Designing an antibody Fv against a rhodanese domain-containing protein

The site on this rhodanese domain-containing protein from an Acidobacteriota bacterium posed a mixed chemical problem. It combined an extended N-terminal segment, hydrophobic side chains from a neighboring helix and strand, and charges of both signs. A binder had to cover nonpolar surface while finding partners for the polar groups that it took out of water. All structures and binding effects described here came from computational prediction, and none was measured in an experiment.

Target sequence, possibly one domain of the protein: MDFILSISGEELYEAISRGNDFVLADICPAESFKPGLIPGAINLPWSQISELAEQVITSKDAEIVVFSTNWDAGATVACTVELIEMGYTNVRFYIRELNHLIETSRKFESVFKSSQIVAA

Starting Fv: VH: EVQLVESGAEVKKPGSSVKVSCMASGGTRSLPNTSWVRQAPGQGLEWMGGIDSKEGETNYAQKFQGRVTITADASTSTVYMELSSLRSEDTAVYYCARELTLQIEGSDRVMMEVWGQGTTVTVSS VL: QSALTQPASLSGSPGQSITISCSGSSSDIGDDSYVSWYQQHPGKAPKLIIYDMFISFSGVSDRLSGSKSGTTASLTISGLQAEDEADYYCSSDDDDDYFVFGGGTKLTVL

Co-folded model of the target and the binder:
């Protein structure tokens, strides 16, 4: 892969609205993560991504969208690069309007859930 | 934690050629795109060209077209830059850099994410 | 001459804010064209510090931010410190070349 790809707000809306099985990963610190704030999202803290990613996301071809509720676009891109370096083949990042993501996730809560969550 | 290590300093005569190497180590990702950037003493940065080492495609700045050749050896994770017909004004530090390309809303944005330590090339009579 | 124009030098006092400009054509810095910023200390390789106006890379302080207005991009350093004394370069695409740097700005902290 020669490119690190973003996902647009429109693409994200469509993916969530279809109920696609993919991973929506919030890289904020674990202490900042609020379960249910963004229905369907999982926490994959940036400081622990190398330790946790393979436990949480077991398929290397899983579709993954990385974002941050604490608004850290640099960390979001860096985490995307790290996942690609670990061998994940379908990773994109979202660095646009967080409110759009929140509203979309809430609107489609009944149909969307991240597909590969490993219980702690 | 990718690192780029360049070959050692060179002293060359006008009219000759120089070939600088850039070896990548660390990380598990292929380094598909590598750029060469030079900096003359007391001057700014000047992009010379780059290569997509997976596809072998090259791009050269117009100023260097015809004098620069960039090649890659994937088996050793090494990229080479050769500059021919050297002149005294080619005296500079030559950097290799790993490109990172982000696609945001259909637009490509290129940046030089990781840099080698630089190779000093001196061209003197 | 460089397609991206930067002031040759700027200075500021510790604790102040300073802004480095990078001006280009609409094809170099326009609605869909963004710049990156590099910092270079004497004797060292350049270091990528900001991609676009949004993204700061690892090791970059919260004190640095980027912005864009029209065909001018700006790098702002707040709370100026001695370690900010360096050369700063913007970069972008070029119509004729794949990549281009601005002429560079020497920042002095007095």
């Amino acid at each position: 892969m020669d490119f690190i790809l973003s996902i647009s707000g429109e693409e994200l809306y469509e993916a969530i609205s279809r109920g696609n099985d993919f991973v929506l990963a919030d890289i904020c610190p674990a202490e900042s993560f609020k379960p249910g704030l963004i229905p369907g999202a999982i926490n994959l803290p940036w400081s622990q991504i190398s330790e946790l990613a393979e436990q949480v996301i077991t398929s290397k071809d899983a579709e993954i969208v990385v974002f941050s509720t604490n608004w850290d676009a640099g960390a979001t891109v860096a985490c995307t690069v790290e996942l690609i370096e670990m061998g994940y083949t379908n990773v994109r990042f979202y660095i646009r309007e967080l409110n759009h993501l929140i509203e979309t996730s809430r609107k489609f809560e009944s149909v969307f859930k991240s597909s590969q969550i490993v219980a702690a | 934690e990718v690192q780029l290590v360049e070959s050692g300093a060179e002293v060359k005569k006008p009219g000759s050629s120089v070939k600088v190497s850039c070896m990548a180590s660390g990380g598990t990702r292929s380094l598909p795109n590598t750029s060469w950037v030079r900096q003359a003493p007391g001057q700014g940065l000047e992009w010379m060209g780059g290569i997509d080492s997976k596809e072998g495609e090259t791009n050269y700045a117009q100023k260097f077209q015809g004098r620069v050749t960039i090649t890659a050896d994937a088996s050793t994770s090494t990229v080479y830059m050769e500059l021919s017909s050297l002149r005294s004004e080619d005296t500079a530090v030559y950097y290799c850099a790993r490109e990172l390309t982000l696609q945001i809303e259909g637009s490509d944005r290129v940046m030089m994410e990781v840099w080698g330590q630089g190779t000093t090339v001196t061209v003197s009579s | 001459q460089s397609a991206l124009t930067q002031p040759a030098s700027l200075s500021g006092s510790p604790g102040q804010s300073i802004t480095i400009s990078c001006s280009g054509s609409s094809s170099d810095i326009g609605d869909d064209s963004y710049v990156s910023w590099y910092q270079q200390h004497p004797g060292k390789a350049p270091k990528l510090i900001i991609y676009d106006m949004f993204i700061s890379f690892s090791g970059v302080s919260d004190r640095l931010s980027g912005s864009k207005s029209g065909t001018t991009a700006s790098l702002t350093i707040s709370g100026l410190q001695a370690e900010d004394e360096a050369d700063y370069y913007c970069s972008s695409d070029d119509d004729d070349d794949y990549f281009v740097f601005g002429g560079g700005t020497k920042l002095t902290v007095l």

Positions were numbered sequentially along each chain, without an antibody numbering scheme. In the starting model, CDR-H3 ran alongside target F3 to S6, with heavy-chain T101 and Q103 making backbone hydrogen bonds to that segment. Heavy-chain R29 and R98 paired with target E85, and light-chain I55 rested on target A73. Each variant was made from the parent sequence, the best design up to that point, and was compared with it.

The first variant changed E to I at heavy-chain position 105, where the CDR-H3 glutamate formed a salt bridge with target R96. Predicted binding was much weaker, and the substitution was dropped. The complex could not be modelled reliably, so no new contacts could be assigned. Isoleucine has no charge to offer an arginine, and loss of the ion pair was the likely cause.

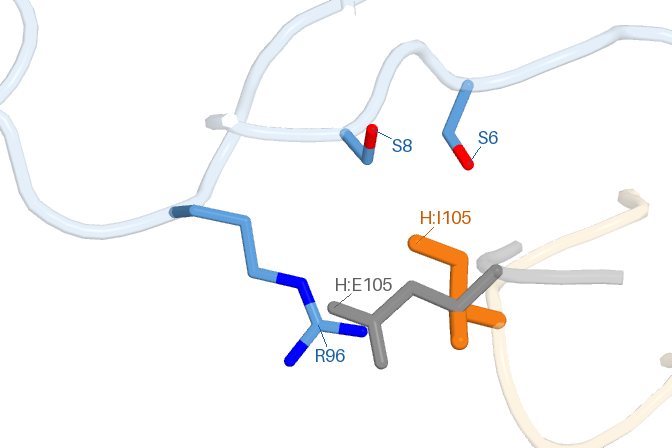
E to I at heavy-chain position 105 near target S6, S8 and R96, with the old side chain in gray, the new one in orange and target residues in blue. Here and below, any dashes link polar atoms that lie close in one sampled model; a bond that most other predictions lack is treated as absent in the text.

Further along CDR-H3, D was changed to E at heavy-chain position 108. The aspartate had only grazed target F3. Predicted binding stayed about the same, and the parent sequence was retained. The longer glutamate lay against F3, while elsewhere heavy-chain K54 gained a salt bridge with target D2 and light-chain Y51 met target V77. These additions brought no net benefit, perhaps because a carboxylate still sat beside a nonpolar ring.

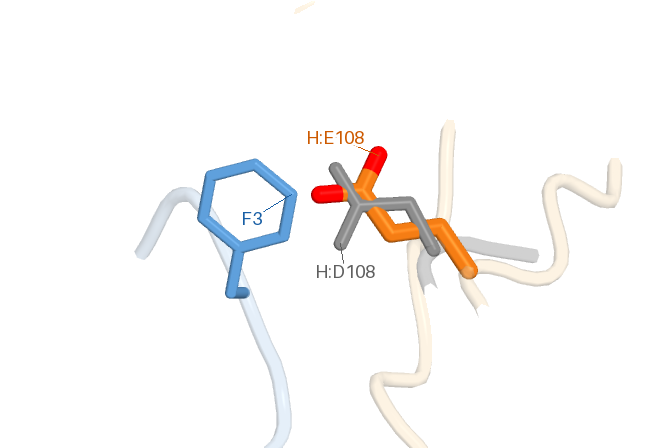
D to E at heavy-chain position 108, with target F3.

At the base of CDR-H3, R was changed to H at heavy-chain position 98, where the arginine made a salt bridge with target E85. The variant had weaker predicted binding and was set aside. Its placement on the target was too uncertain to interpret. Histidine is shorter than arginine and mostly neutral at physiological pH, so it probably could not maintain the pairing.

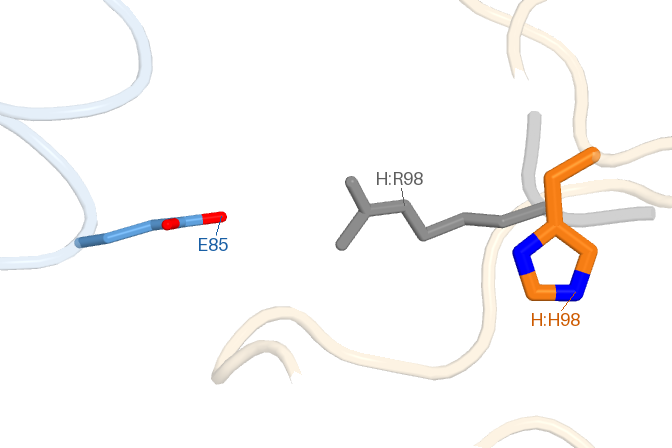
R to H at heavy-chain position 98, with target E85.

The same partner of target E85 was then replaced differently, R to P at heavy-chain position 98. This made predicted binding much weaker, and the arginine stayed. Again no dependable arrangement of the complex emerged. Both replacements gave up a long cationic side chain, but proline also removes a backbone NH and restricts backbone geometry. Distortion at the base of the loop could have accounted for the larger penalty.

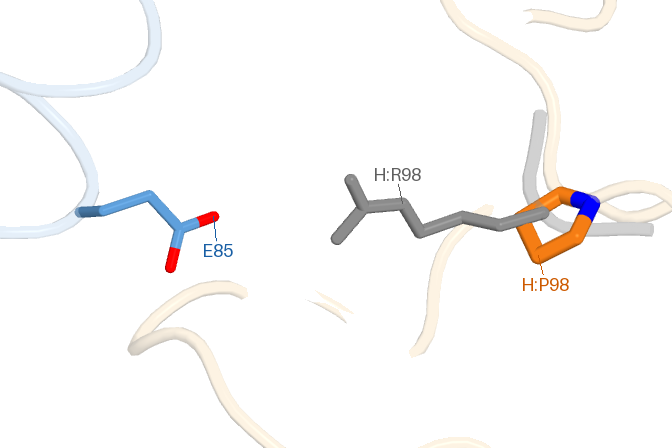
R to P at heavy-chain position 98, with target E85.

Next came L to F at heavy-chain position 102, a CDR-H3 leucine nestled against target I4 and V77. Predicted binding turned out much weaker, so the variant was discarded. The model gave no trustworthy position for the Fv. Since phenylalanine is also hydrophobic, the likely problem was shape: a broad, rigid ring may not have fitted the space that held the branched leucine.

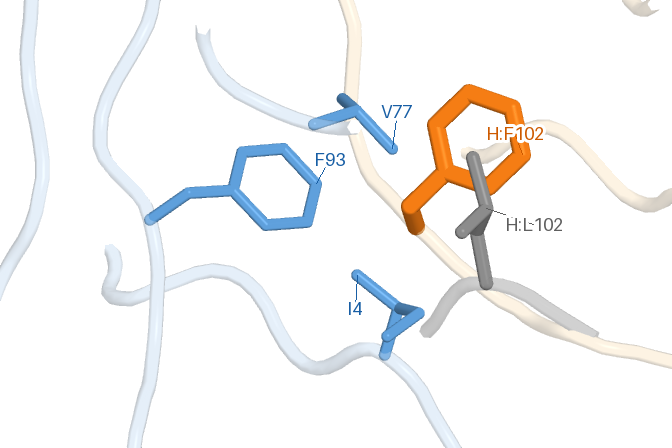
L to F at heavy-chain position 102, with target I4, V77 and F93.

In CDR-H1, P was changed to S at heavy-chain position 32, which made only glancing contact with target D2. Predicted binding was essentially unchanged, and the proline was kept. Serine was just as marginal a neighbor of D2. Neither the rigidity of proline nor the hydroxyl of serine seemed to matter much at this edge of the interface.

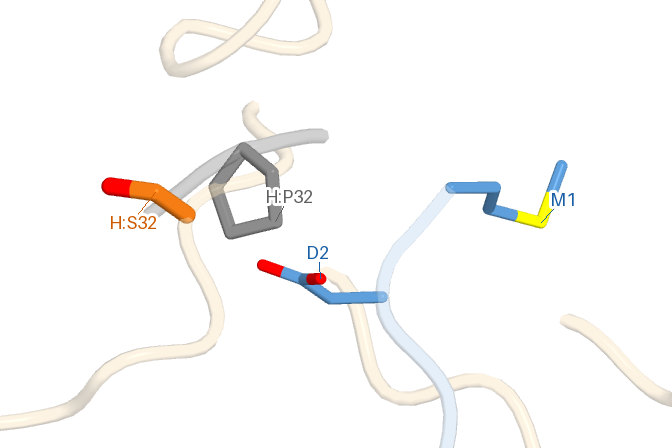
P to S at heavy-chain position 32, with target M1 and D2.

Another variant changed D to L at heavy-chain position 108, the aspartate that brushed target F3. Predicted binding was stronger, and this became the parent sequence. The leucine sat against the F3 ring. Glutamate had also reached that ring without any gain, so contact alone seemed insufficient. Leucine probably helped by covering the aromatic surface without the cost of partly desolvating a charge.

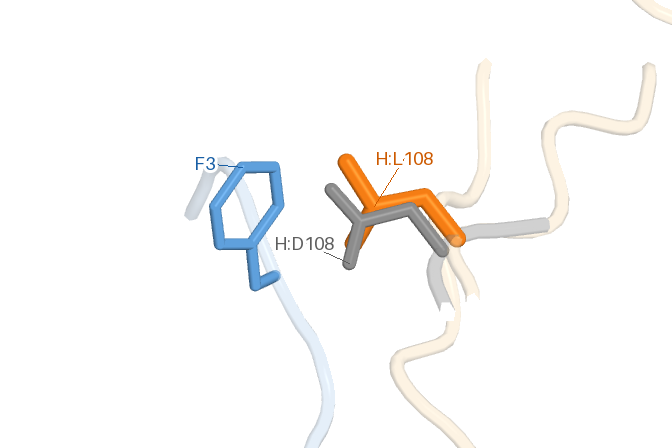
D to L at heavy-chain position 108, with target F3.

In CDR-L2, F was changed to W at light-chain position 54. In the parent sequence, this phenylalanine leaned on target A73 and I95. There was no appreciable change in predicted binding, and the substitution was not kept. Tryptophan made no consistent contact with the target, which suggested that the phenylalanine contacts had contributed little.

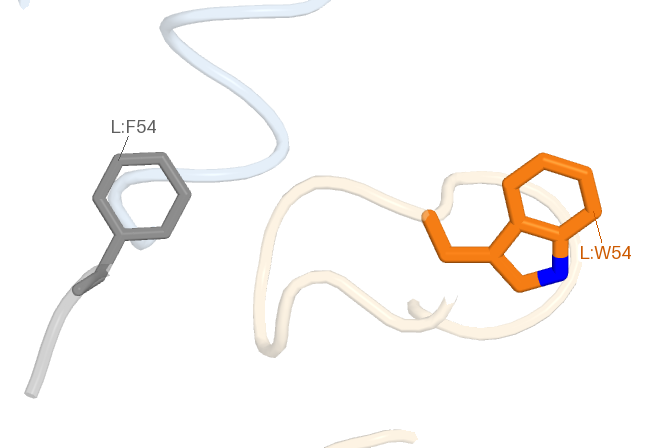
F to W at light-chain position 54, with the old binder laid onto the new pose and no target residue close enough to be drawn.

Also in CDR-L2, F was changed to A at light-chain position 57, a residue with no persistent target contact. The result was stronger predicted binding, and the alanine joined the parent sequence. It did not engage the target either. Elsewhere, heavy-chain L100 gained contact with target V81, and heavy-chain D52 no longer sat close to the like charge of target D2. Removing the ring may have let the Fv settle differently, but the contacts at position 57 did not explain the gain.

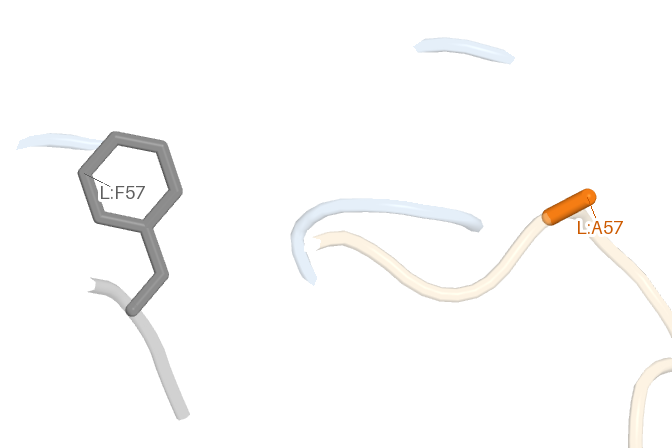
F to A at light-chain position 57, with the old binder laid onto the new pose and no target residue near enough to be drawn.

Two substitutions were then made together, G to N at heavy-chain position 27 in CDR-H1 and D to E at heavy-chain position 52 in CDR-H2. The glycine had skimmed target E85, and the aspartate had skimmed target M1. Predicted binding held level, and neither was carried forward. The asparagine remained at the fringe of E85, the glutamate found no lasting contact, and heavy-chain R29 lost its salt bridge with E85. That bridge appeared dispensable, although offsetting effects could not be excluded.

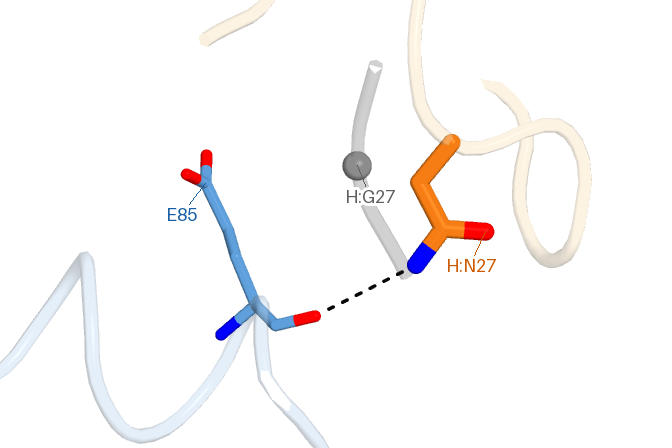
G to N at heavy-chain position 27, with target E85.

A CDR-H3 variant combined T to G at heavy-chain position 101 with Q to E at heavy-chain position 103. The threonine had touched target F3 and hydrogen-bonded backbone to backbone with target I4. The glutamine had touched target F3 and L5, with backbone hydrogen bonds to target I4 and S6. Together the substitutions gave stronger predicted binding, and both entered the parent sequence.

Both positions lost their F3 contact but kept their backbone hydrogen bonds, and the glutamate still lay against L5. Heavy-chain D52 gained a hydrogen bond to the backbone of target M1, heavy-chain L102 reached target F93, and the backbone of heavy-chain E105 bonded to target S6. Heavy-chain L100 lost contact with target V81. The loop may have seated more favorably along the N-terminal segment, but neither substitution was tested alone, so the gain belonged to the pair.

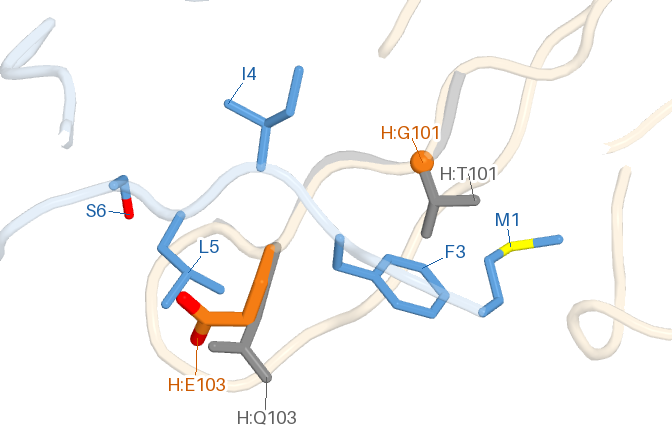
T to G at heavy-chain position 101 and Q to E at heavy-chain position 103, with target M1, F3, I4, L5 and S6.

The following variant paired I to F at light-chain position 55 with D to E at light-chain position 96. The CDR-L2 isoleucine had rested on target A73, while the CDR-L3 aspartate had no regular target contact. Predicted binding was weaker, and both were dropped. The phenylalanine touched target A73 and I95, and the glutamate stayed clear of the target. Light-chain Y51 gained a hydrogen bond to the backbone of target A73 and contacts with target G74 and V77, but heavy-chain L100 came away from target I4. The larger ring may have shifted the Fv at the expense of CDR-H3 packing, though the effects of the substitutions could not be separated.

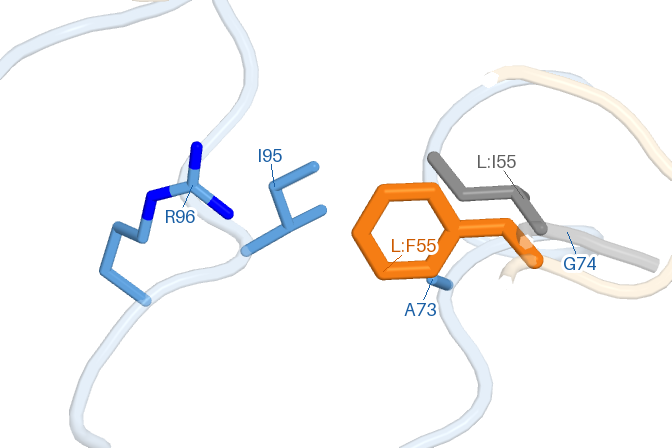
I to F at light-chain position 55, with target A73, G74, I95 and R96.

Next door, S was changed to R at light-chain position 56, which only just reached target G74. Predicted binding was comparable to that of the parent sequence, which was retained. Arginine made the same faint contact and formed no salt bridge with the target, probably because the position was largely exposed to solvent.

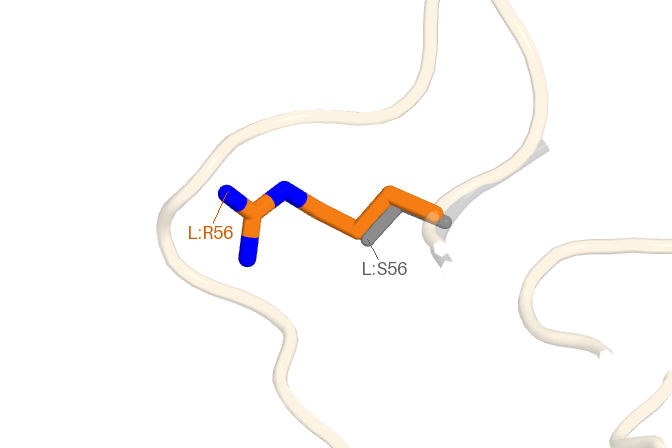
S to R at light-chain position 56, with no target residue close enough to be drawn.

The isoleucine resting on target A73 was also replaced by itself, I to N at light-chain position 55. Weaker predicted binding followed, and the isoleucine stayed. Asparagine hardly reached A73, and its polar amide was a poor match for a methyl group. Taken with the phenylalanine variant, this suggested a preference for a medium-sized aliphatic side chain, though only the asparagine result isolated the position.

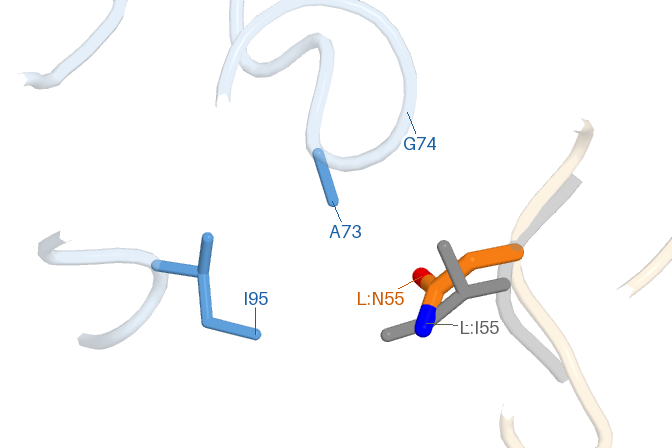
I to N at light-chain position 55, with target A73, G74 and I95.

In CDR-H3, L was changed to S at heavy-chain position 102, where the leucine now lay against target I4, V77 and F93. Predicted binding became much weaker, and the variant was discarded. No reliable model of the bound state was obtained. A small polar serine would probably have left this hydrophobic space unfilled. Since the bulkier phenylalanine had also been costly, the site appeared to select for size and shape as well as hydrophobicity.

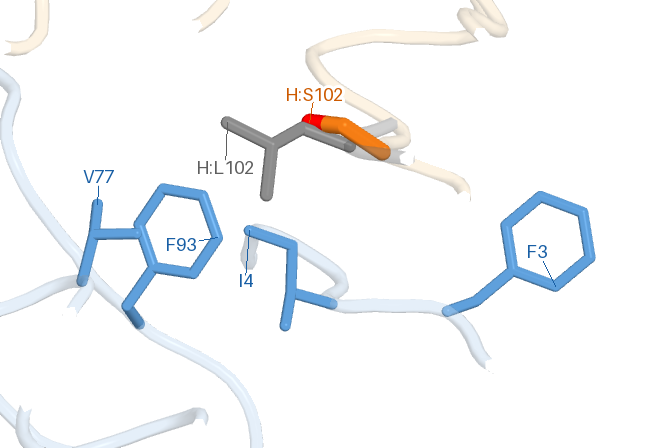
L to S at heavy-chain position 102, with target F3, I4, V77 and F93.

The best design overall carried T to G at heavy-chain position 101, Q to E at heavy-chain position 103, D to L at heavy-chain position 108 and F to A at light-chain position 57. Its predicted binding was much stronger than that of the starting Fv, and its interface was modelled with confidence.

Final Fv: VH: EVQLVESGAEVKKPGSSVKVSCMASGGTRSLPNTSWVRQAPGQGLEWMGGIDSKEGETNYAQKFQGRVTITADASTSTVYMELSSLRSEDTAVYYCARELGLEIEGSLRVMMEVWGQGTTVTVSS VL: QSALTQPASLSGSPGQSITISCSGSSSDIGDDSYVSWYQQHPGKAPKLIIYDMFISASGVSDRLSGSKSGTTASLTISGLQAEDEADYYCSSDDDDDYFVFGGGTKLTVL

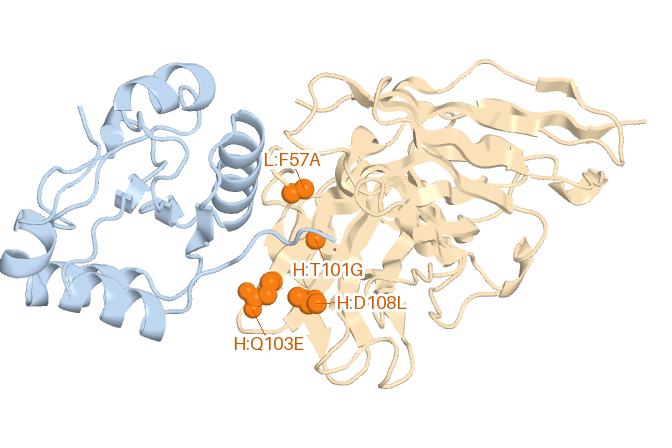
The whole final complex, with the target in pale blue, the binder in pale orange and the side chains that differ from the start as orange spheres.

The predictions favored a binder whose CDR-H3 paired backbone to backbone with target I4 and S6, here through heavy-chain G101 and E103. They favored leucine at heavy-chain position 102, fitted among target I4, V77 and F93 and flanked by heavy-chain L100 and I104. Opposite charges on either side also mattered, with heavy-chain R98 facing target E85 and heavy-chain E105 facing target R96. Target F3 was better served by leucine than by an acid at heavy-chain position 108, and target A73 by isoleucine than by asparagine at light-chain position 55. Alanine was preferred to phenylalanine at light-chain position 57, apparently for indirect reasons.

The predictions argued against removing the charge at heavy-chain position 98 or 105, especially with proline at 98, and against an aromatic or small polar residue at heavy-chain position 102. The substitutions tried at peripheral positions, such as heavy-chain 32 and light-chain 56, made little difference. Added contacts did not reliably mean stronger predicted binding, and the favored designs were those that kept the CDR-H3 backbone pairing, hydrophobic fit and salt bridges intact.